# Designing a minibinder against a Shewanella 2Fe-2S protein

The target is a 2Fe-2S iron-sulfur cluster-binding protein from Shewanella.

Target sequence: MSTLNLTINGKQYGPLEIDPGMPMVNFLHEYLNLTGTKFGCGEGICHACVVIVDNDDGTSSTRRTCIANVMLFNNLNIRTIEGHATKNNVGEIIALHPVQNAFIKNFAFQCGWCAPGFTNETVALIEKLKQKPIAKDQVERVIEDTLGEHVCRCTGYVRYFKAAKKLILATKGLTI

The starting design is a helical minibinder of 64 residues: MTPLQAKTVILKFVGDSEAMSQLARKYEEYGKSDDETLIRMVEEVAKTNSKIRRFMEEKFGIRQ

Backbone model:
Amino acid sequence: MSTLNLTINGKQYGPLEIDPGMPMVNFLHEYLNLTGTKFGCGEGICHACVVIVDNDDGTSSTRRTCIANVMLFNNLNIRTIEGHATKNNVGEIIALHPVQNAFIKNFAFQCGWCAPGFTNETVALIEKLKQKPIAKDQVERVIEDTLGEHVCRCTGYVRYFKAAKKLILATKGLTI
Amino acid sequence: MTPLQAKTVILKFVGDSEAMSQLARKYEEYGKSDDETLIRMVEEVAKTNSKIRRFMEEKFGIRQ
């Protein structure tokens, strides 16, 4: 057993005594009942399981939860799909994240199993672009570099790509 | 039903292959995804999908 402390979606968890060998996705599902993170391949290939890790320096990255044990997230600040919508004081959703809205408006998913991974990756990309905008002619390459390893068997990547491109080009401050 | 409620229903059922297949068929049938159309999609699918109907009643108090 090891002691786990972490922050998820702004809520502090811990100290918790936990099996250090537990995959993070299992912890999210079984201990916290945060089921929005989807188990995909289990081998780190499809990226369906990614969450956002926020670093102290203001940067963020994504990390796959199916192959990473809980202790790799110890003392980290994590965002899952459940944390993107704006909620009121009683937990009711009052607004969706622009990325969530863009993916719905373009109906980017069919079965939707891959959607949390694509959403988290796109959120992290947009935050990165707010800090370091890119030339408009680089938007497609950057989306491809960011989302290109994600697997969506139903619609394929194309609808997520188109939705992300539309959103990035339409959002002030992300391109120059 | 509000547009936000319709979108919330869609997001709730992400990963449910039956519900999402039904919603995707309505999306293709209607050919639009403006707020009014999304509401119609969800309302129509709820007529035949009891999981969606129950969620709408329990979460938003919407009967159908």

The site on the target combines loops with helix. One loop carries the aliphatic Ile93, Ile94, Ala95 and Leu96. A helix presents Gln100, Asn101, Ile104 and Lys105, and the next loop holds Phe107, Phe109, Gln110, Cys111 and Gly112. Arg159 comes from another helix.

All structures and outcomes here are computed, and none has been measured. Each swap changes a binder residue, and each variant is compared with the working design, the best one so far.

## Lys7Leu

After Lys7Leu, the binder is predicted to lose affinity. Lys7, in helix 1, lies against target Leu96 and Ile104 and hydrogen-bonds to Asn101. Leucine removes a positive charge near target Lys105 but cannot make that bond, which may matter more. The variant has no reliable pose to check this against.

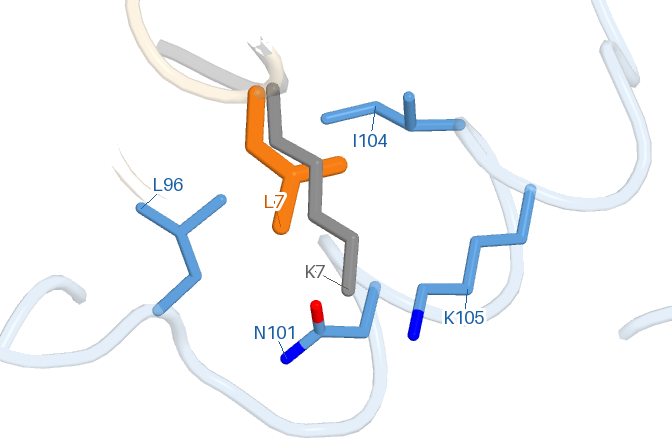
Lys7Leu near target Leu96, Asn101, Ile104 and Lys105, with the old side chain gray, the new one orange and target residues blue. The close-ups each come from a single predicted structure, whose polar contacts are dashed; the text follows the consensus of the predictions, so the two can differ.

## Ile10Leu + Ala24Val

The expected effect of Ile10Leu + Ala24Val is weaker binding. Ile10, in helix 1, rests on target Phe109, while Ala24, in helix 2, only grazes Phe107 and Gln110. Valine's branching suits helices poorly, but with two swaps and an uncertain pose, neither can be blamed.

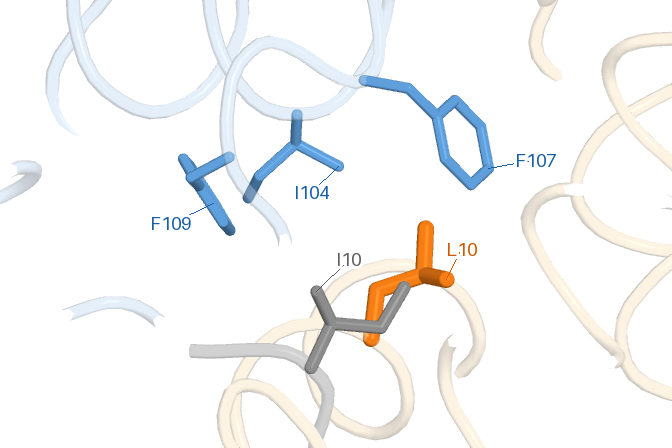
Ile10Leu beside target Ile104, Phe107 and Phe109.

## Lys7Gln + Ile10Ala

With Lys7Gln + Ile10Ala, predicted binding drops sharply. Glutamine may lack the reach for lysine's bond to target Asn101, and alanine offers little surface to Phe109. Either could contribute, and the binder cannot be placed with confidence.

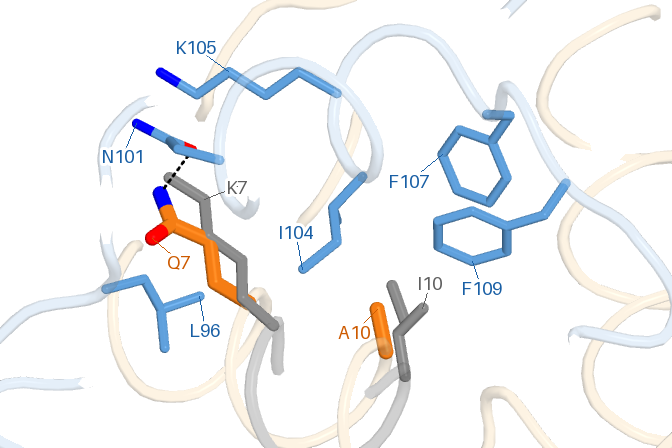
Lys7Gln + Ile10Ala among target Leu96, Asn101, Ile104, Lys105, Phe107 and Phe109.

## Thr8Ile

After Thr8Ile, the binder shows a predicted gain in affinity. Thr8, in helix 1, hardly reaches target Ile93, whereas isoleucine settles against it. Trading a hydroxyl for more hydrocarbon plausibly suits this nonpolar neighbor. Ile8 joins the working design.

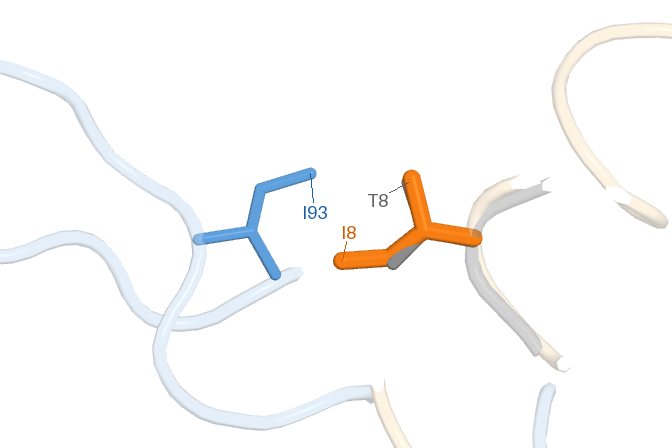
Thr8Ile next to target Ile93.

## Leu11Tyr

The computed effect of Leu11Tyr is that binding weakens. Leu11, in helix 1, nestles among target Leu96, Gln100 and Ile104. Tyrosine keeps these partners, reaches Phe109 and hydrogen-bonds to the Gln100 backbone. However, binder Ile10 shifts from Phe109 to Ile104, so the ring may crowd an already good fit. Leu11 stays.

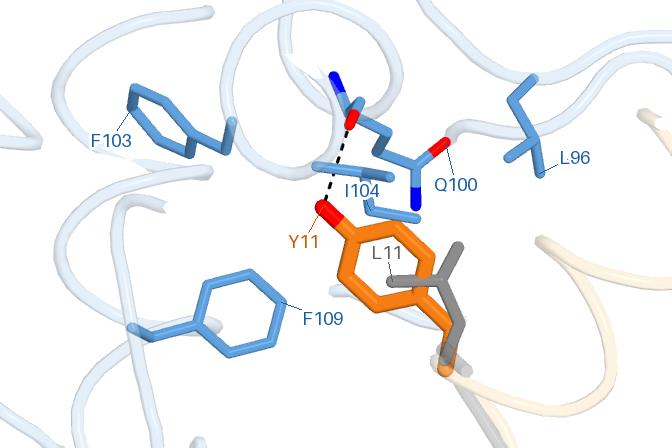
Leu11Tyr among target Leu96, Gln100, Phe103, Ile104 and Phe109.

## Leu4Ile

With Leu4Ile, predicted binding stays put. In the working design, Leu4 of helix 1 touches target Ile94 and Leu96. Isoleucine does the same and adds Ala95. This loop seems to accept either isomer, and Leu4 is retained.

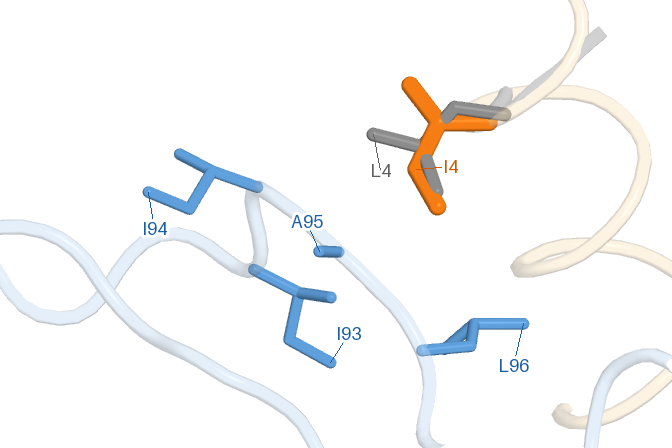
Leu4Ile against target Ile93, Ile94, Ala95 and Leu96.

## Glu28Ser + Met41Phe

After Glu28Ser + Met41Phe, a loss of affinity is predicted. Glu28, in helix 2, forms a salt bridge with target Arg159. Serine touches Phe107 and hydrogen-bonds to Arg159, but without the charge. In helix 3, Met41 leans on target Phe107, while phenylalanine finds no lasting contact. Either loss could explain the result.

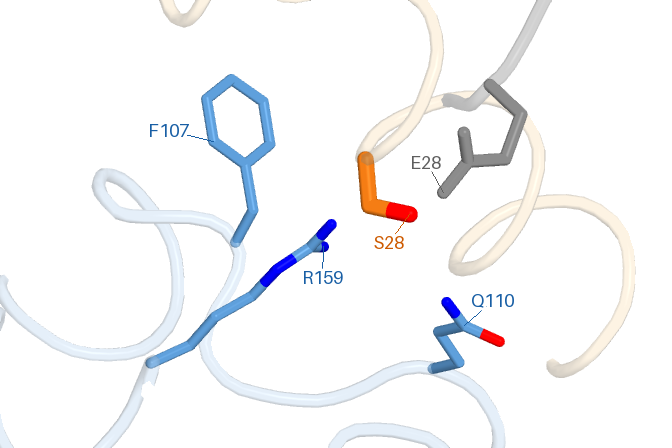
Glu28Ser near target Phe107, Gln110 and Arg159, with the old binder laid onto the new pose.

## Asp34Phe

Asp34Phe is expected to make binding neither stronger nor weaker. Asp34, in the loop before helix 3, only brushes target Lys105, and phenylalanine makes no stable contact. A large hydrophobic group presumably gains little without a surface to cover. Asp34 stays.

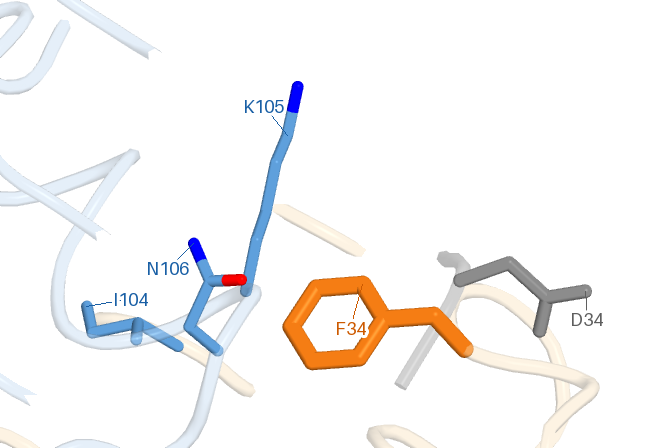
Asp34Phe near target Ile104, Lys105 and Asn106.

## Asp35Lys + Met41Ala

With Asp35Lys + Met41Ala, modelled binding falls steeply. Asp35, in helix 3, pairs with target Lys105, so lysine would turn attraction into repulsion. Alanine also removes most of the side chain that meets target Phe107. No dependable pose emerges, and the two effects cannot be separated.

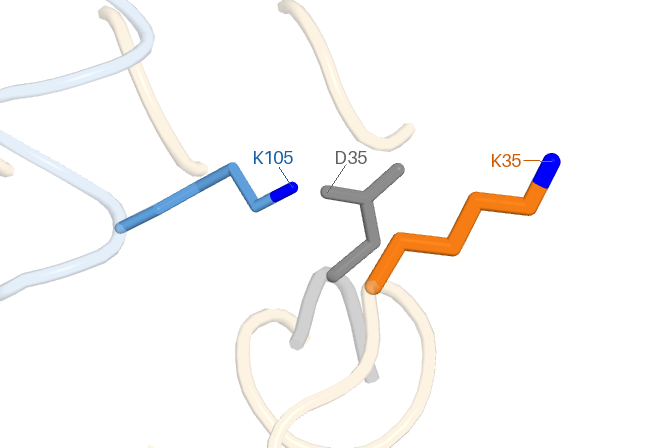
Asp35Lys near target Lys105.

## Glu28Gly

After Glu28Gly, the binder is predicted to have lower affinity. The salt bridge to target Arg159 disappears, and binder Met20 leaves target Phe109, Gln110 and Cys111. Binder Ser21 and Arg25 gain hydrogen bonds to Gln110, and Leu11 reaches Phe109, apparently without compensating. The lost charge may be responsible, though glycine also tends to loosen helices.

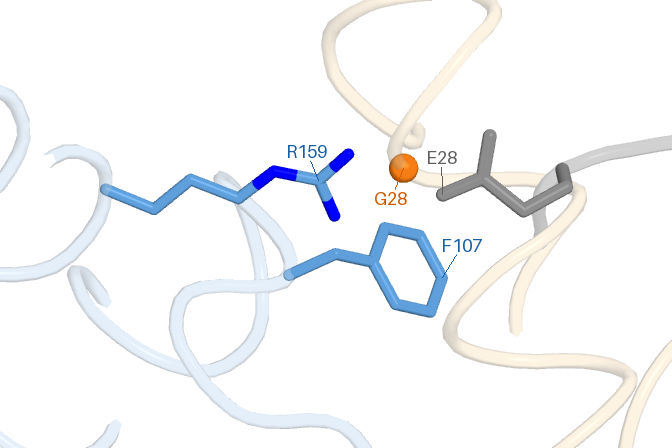
Glu28Gly near target Phe107 and Arg159, with the old binder laid onto the new pose.

## Asp16Glu

The predicted effect of Asp16Glu is much weaker binding. Asp16, in the loop after helix 1, makes only glancing contact with target Cys111, and glutamate gives no trustworthy pose. The contacts do not explain so large a loss. Aspartate may help shape the loop, but that is conjecture.

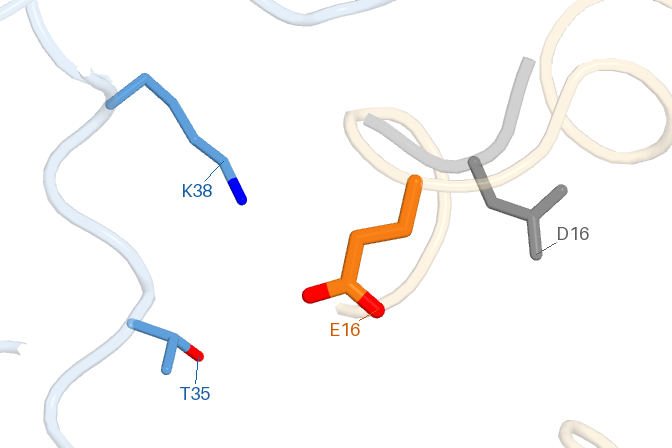
Asp16Glu near target Thr35 and Lys38.

## Leu38Phe

With Leu38Phe, computed binding holds level. Binder Leu38, in helix 3, touches target Ile104, and phenylalanine extends the contact to Lys105. There seems to be room for a ring but no reward for it, so leucine remains.

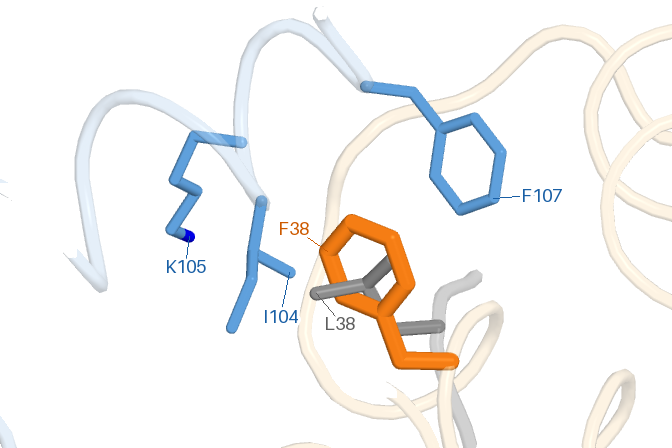
Leu38Phe beside target Ile104, Lys105 and Phe107.

## Ile8Met

After Ile8Met, predicted affinity matches that of the working design. Methionine covers target Ile93 as isoleucine does, suggesting that nonpolar surface matters more here than exact shape. Ile8 is kept.

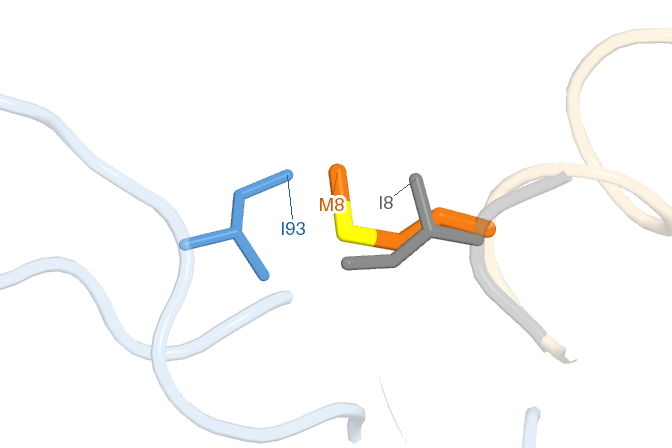
Ile8Met next to target Ile93.

## Glu28Thr + Leu38Lys

The expected effect of Glu28Thr + Leu38Lys is far weaker binding. Threonine cannot form the salt bridge to target Arg159, and lysine puts a charge where leucine met target Ile104, close to Lys105. Both are plausible costs, but the pose is too uncertain to tell them apart.

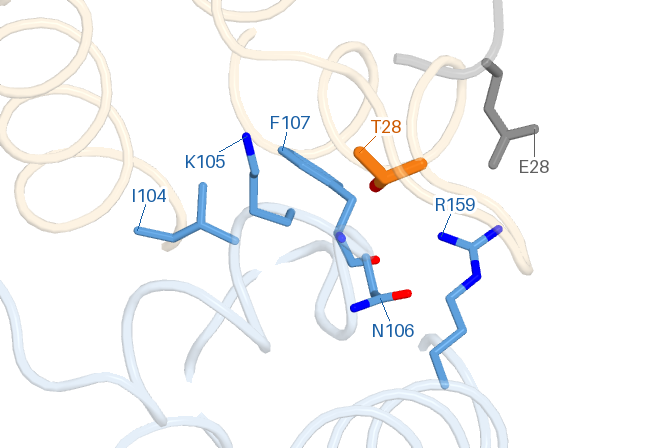
Glu28Thr near target Ile104, Lys105, Asn106, Phe107 and Arg159, with the variant laid onto the earlier design's pose.

## Val14Leu

With Val14Leu, predicted binding goes up. Both side chains, in the loop just past helix 1, sit against target Phe109 and Gly112. The longer leucine may fill that space more snugly, since glycine leaves its backbone open to close approach. Binder Ser33 loses side-chain contact with target Lys105, seemingly at little cost. Leu14 is carried forward.

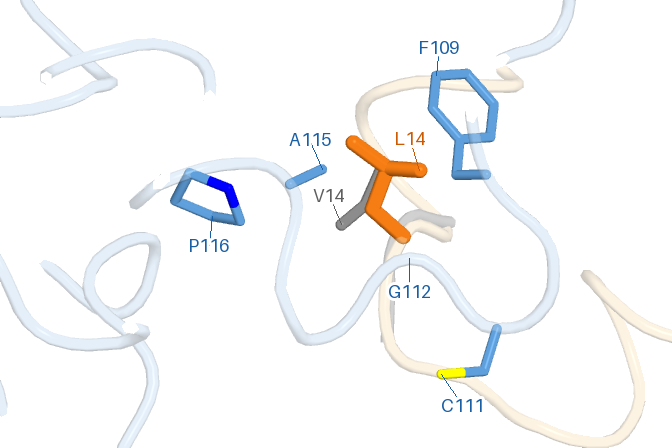
Val14Leu among target Phe109, Cys111, Gly112, Ala115 and Pro116.

## Ala24Asn + Glu57Leu

After Ala24Asn + Glu57Leu, the binder is predicted to gain affinity. Asparagine turns alanine's faint contact with target Phe107 and Gln110 into a close one and hydrogen-bonds to the Gln110 backbone. Binder Ile10 also reaches Phe107. Position 57, in helix 4, stays clear of the target. The contacts point to Asn24, but neither swap is tested alone, and both enter the working design.

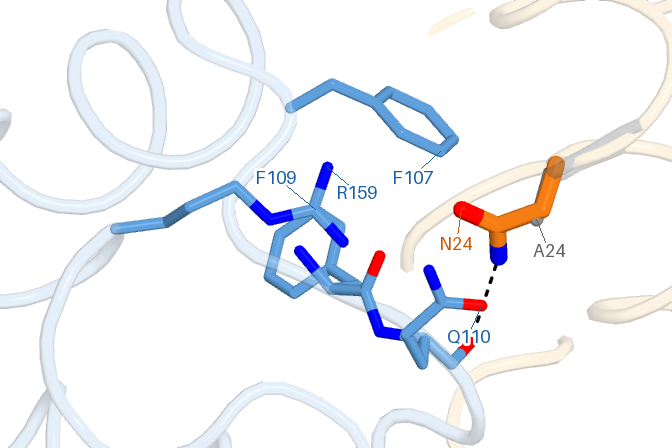
Ala24Asn beside target Phe107, Phe109, Gln110 and Arg159.

## Leu4Asn + Ser33Phe

The modelled effect of Leu4Asn + Ser33Phe is a large weakening of binding. Asparagine trades leucine's nonpolar contacts with target Ile93, Ile94 and Leu96 for a hydrogen bond to the Ile94 backbone. At loop position 33, phenylalanine gives up serine's bond to the target Lys105 backbone and lies over Ile104, Lys105 and Phe107. Binder Met41 loses Phe107. Each swap changes the kind of interaction made, and either may be costly.

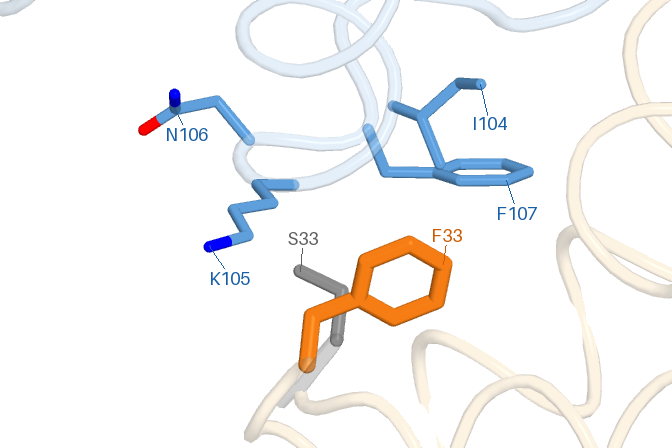
Ser33Phe beside target Ile104, Lys105, Asn106 and Phe107.

## Ile8Ser

With Ile8Ser, predicted binding goes down. Serine only skims target Ile93 and Leu96, although binder Leu4 picks up Ala95. The pattern fits a need to cover Ile93: isoleucine and methionine do so, while the small, polar threonine and serine fall short. Ile8 stays.

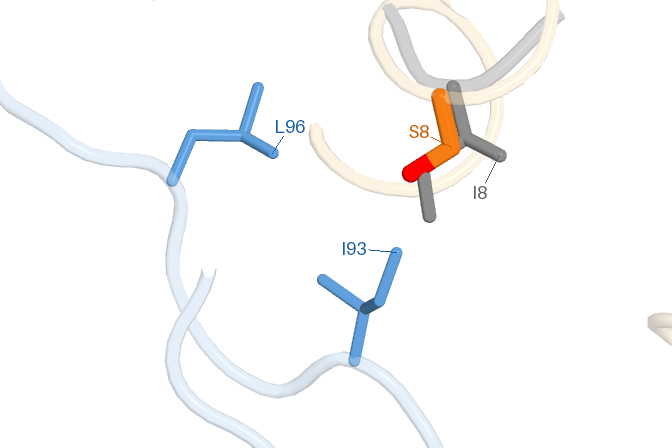
Ile8Ser near target Ile93 and Leu96.

## Ile10Leu + Asn24Leu

After Ile10Leu + Asn24Leu, the binder shows higher predicted affinity. Leu10 keeps target Phe107 and Phe109 and adds Ile104. Leu24 still meets Phe107 and Gln110, so asparagine's hydrogen bond appears dispensable. Binder Ser33 gains contact with target Phe107 and a bond to the Ile104 backbone, while binder Leu38 leaves Ile104.

Both swaps are kept, though neither can take sole credit. Ile10Leu fared worse alongside Ala24Val in an earlier background, a reminder that a paired result does not settle the value of one swap.

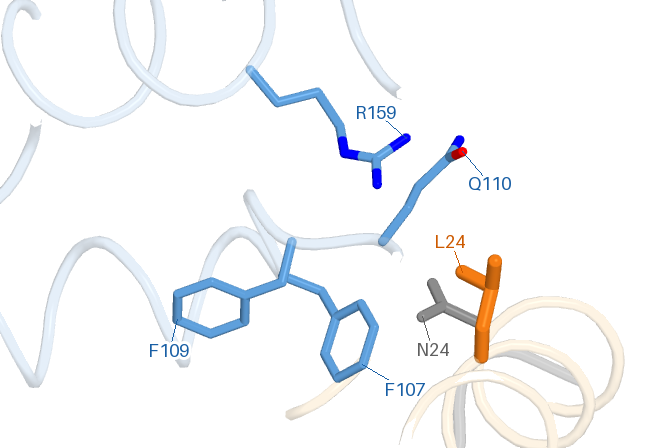
Asn24Leu beside target Phe107, Phe109, Gln110 and Arg159.

## The resulting design

The best design overall carries Thr8Ile + Ile10Leu + Val14Leu + Ala24Leu + Glu57Leu. It is predicted to bind far better than the start, and its interface is modelled with confidence.

Final sequence: MTPLQAKIVLLKFLGDSEAMSQLLRKYEEYGKSDDETLIRMVEEVAKTNSKIRRFMLEKFGIRQ

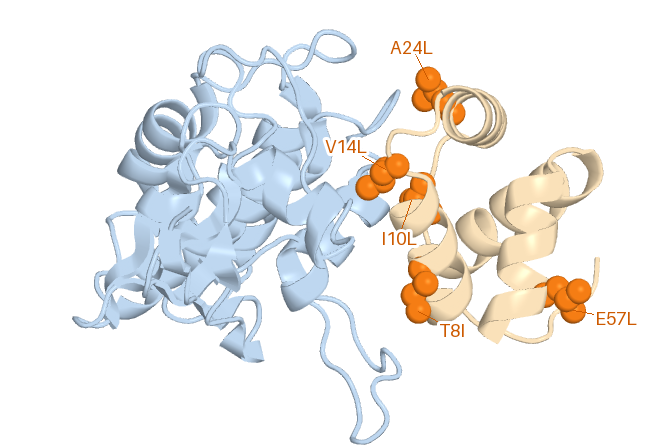
The whole final complex, with the target pale blue, the binder pale orange and side chains that differ from the start as orange spheres.

## What this target wants from a binder

The predictions favor aliphatic side chains along helix 1 and just beyond it. Leucine or isoleucine at position 4, isoleucine or methionine at 8, and leucine at 11 cover the target surface from Ile93 to Ile104. Leu10 and Leu14 meet target Phe109. Binder Leu10, Leu24, Tyr27 and Met41 gather around target Phe107, while Met20 lies along Phe109, Gln110 and Cys111.

Polar contacts accompany this packing. Binder Lys7 bonds to target Asn101, Gly15 to the Cys111 backbone, and Ser33 to the backbone of Ile104 and Lys105. The predictions also favor keeping binder Asp16, Glu28 and Asp35, with caveats. The role of Asp16 is unexplained, Asp35 is changed only in a pair, and the starting salt bridges of Glu28 and Asp35 are not among the final contacts.

They disfavor leucine at position 7, small polar residues at 8, tyrosine at 11, glutamate at 16 and glycine at 28. Paired swaps also caution against a polar residue at 4, phenylalanine at 33, lysine at 35 or 38, and replacing Met41. Phenylalanine at 34 or 38 brings no predicted gain, so added bulk seems most useful where it fits closely against nonpolar target surface.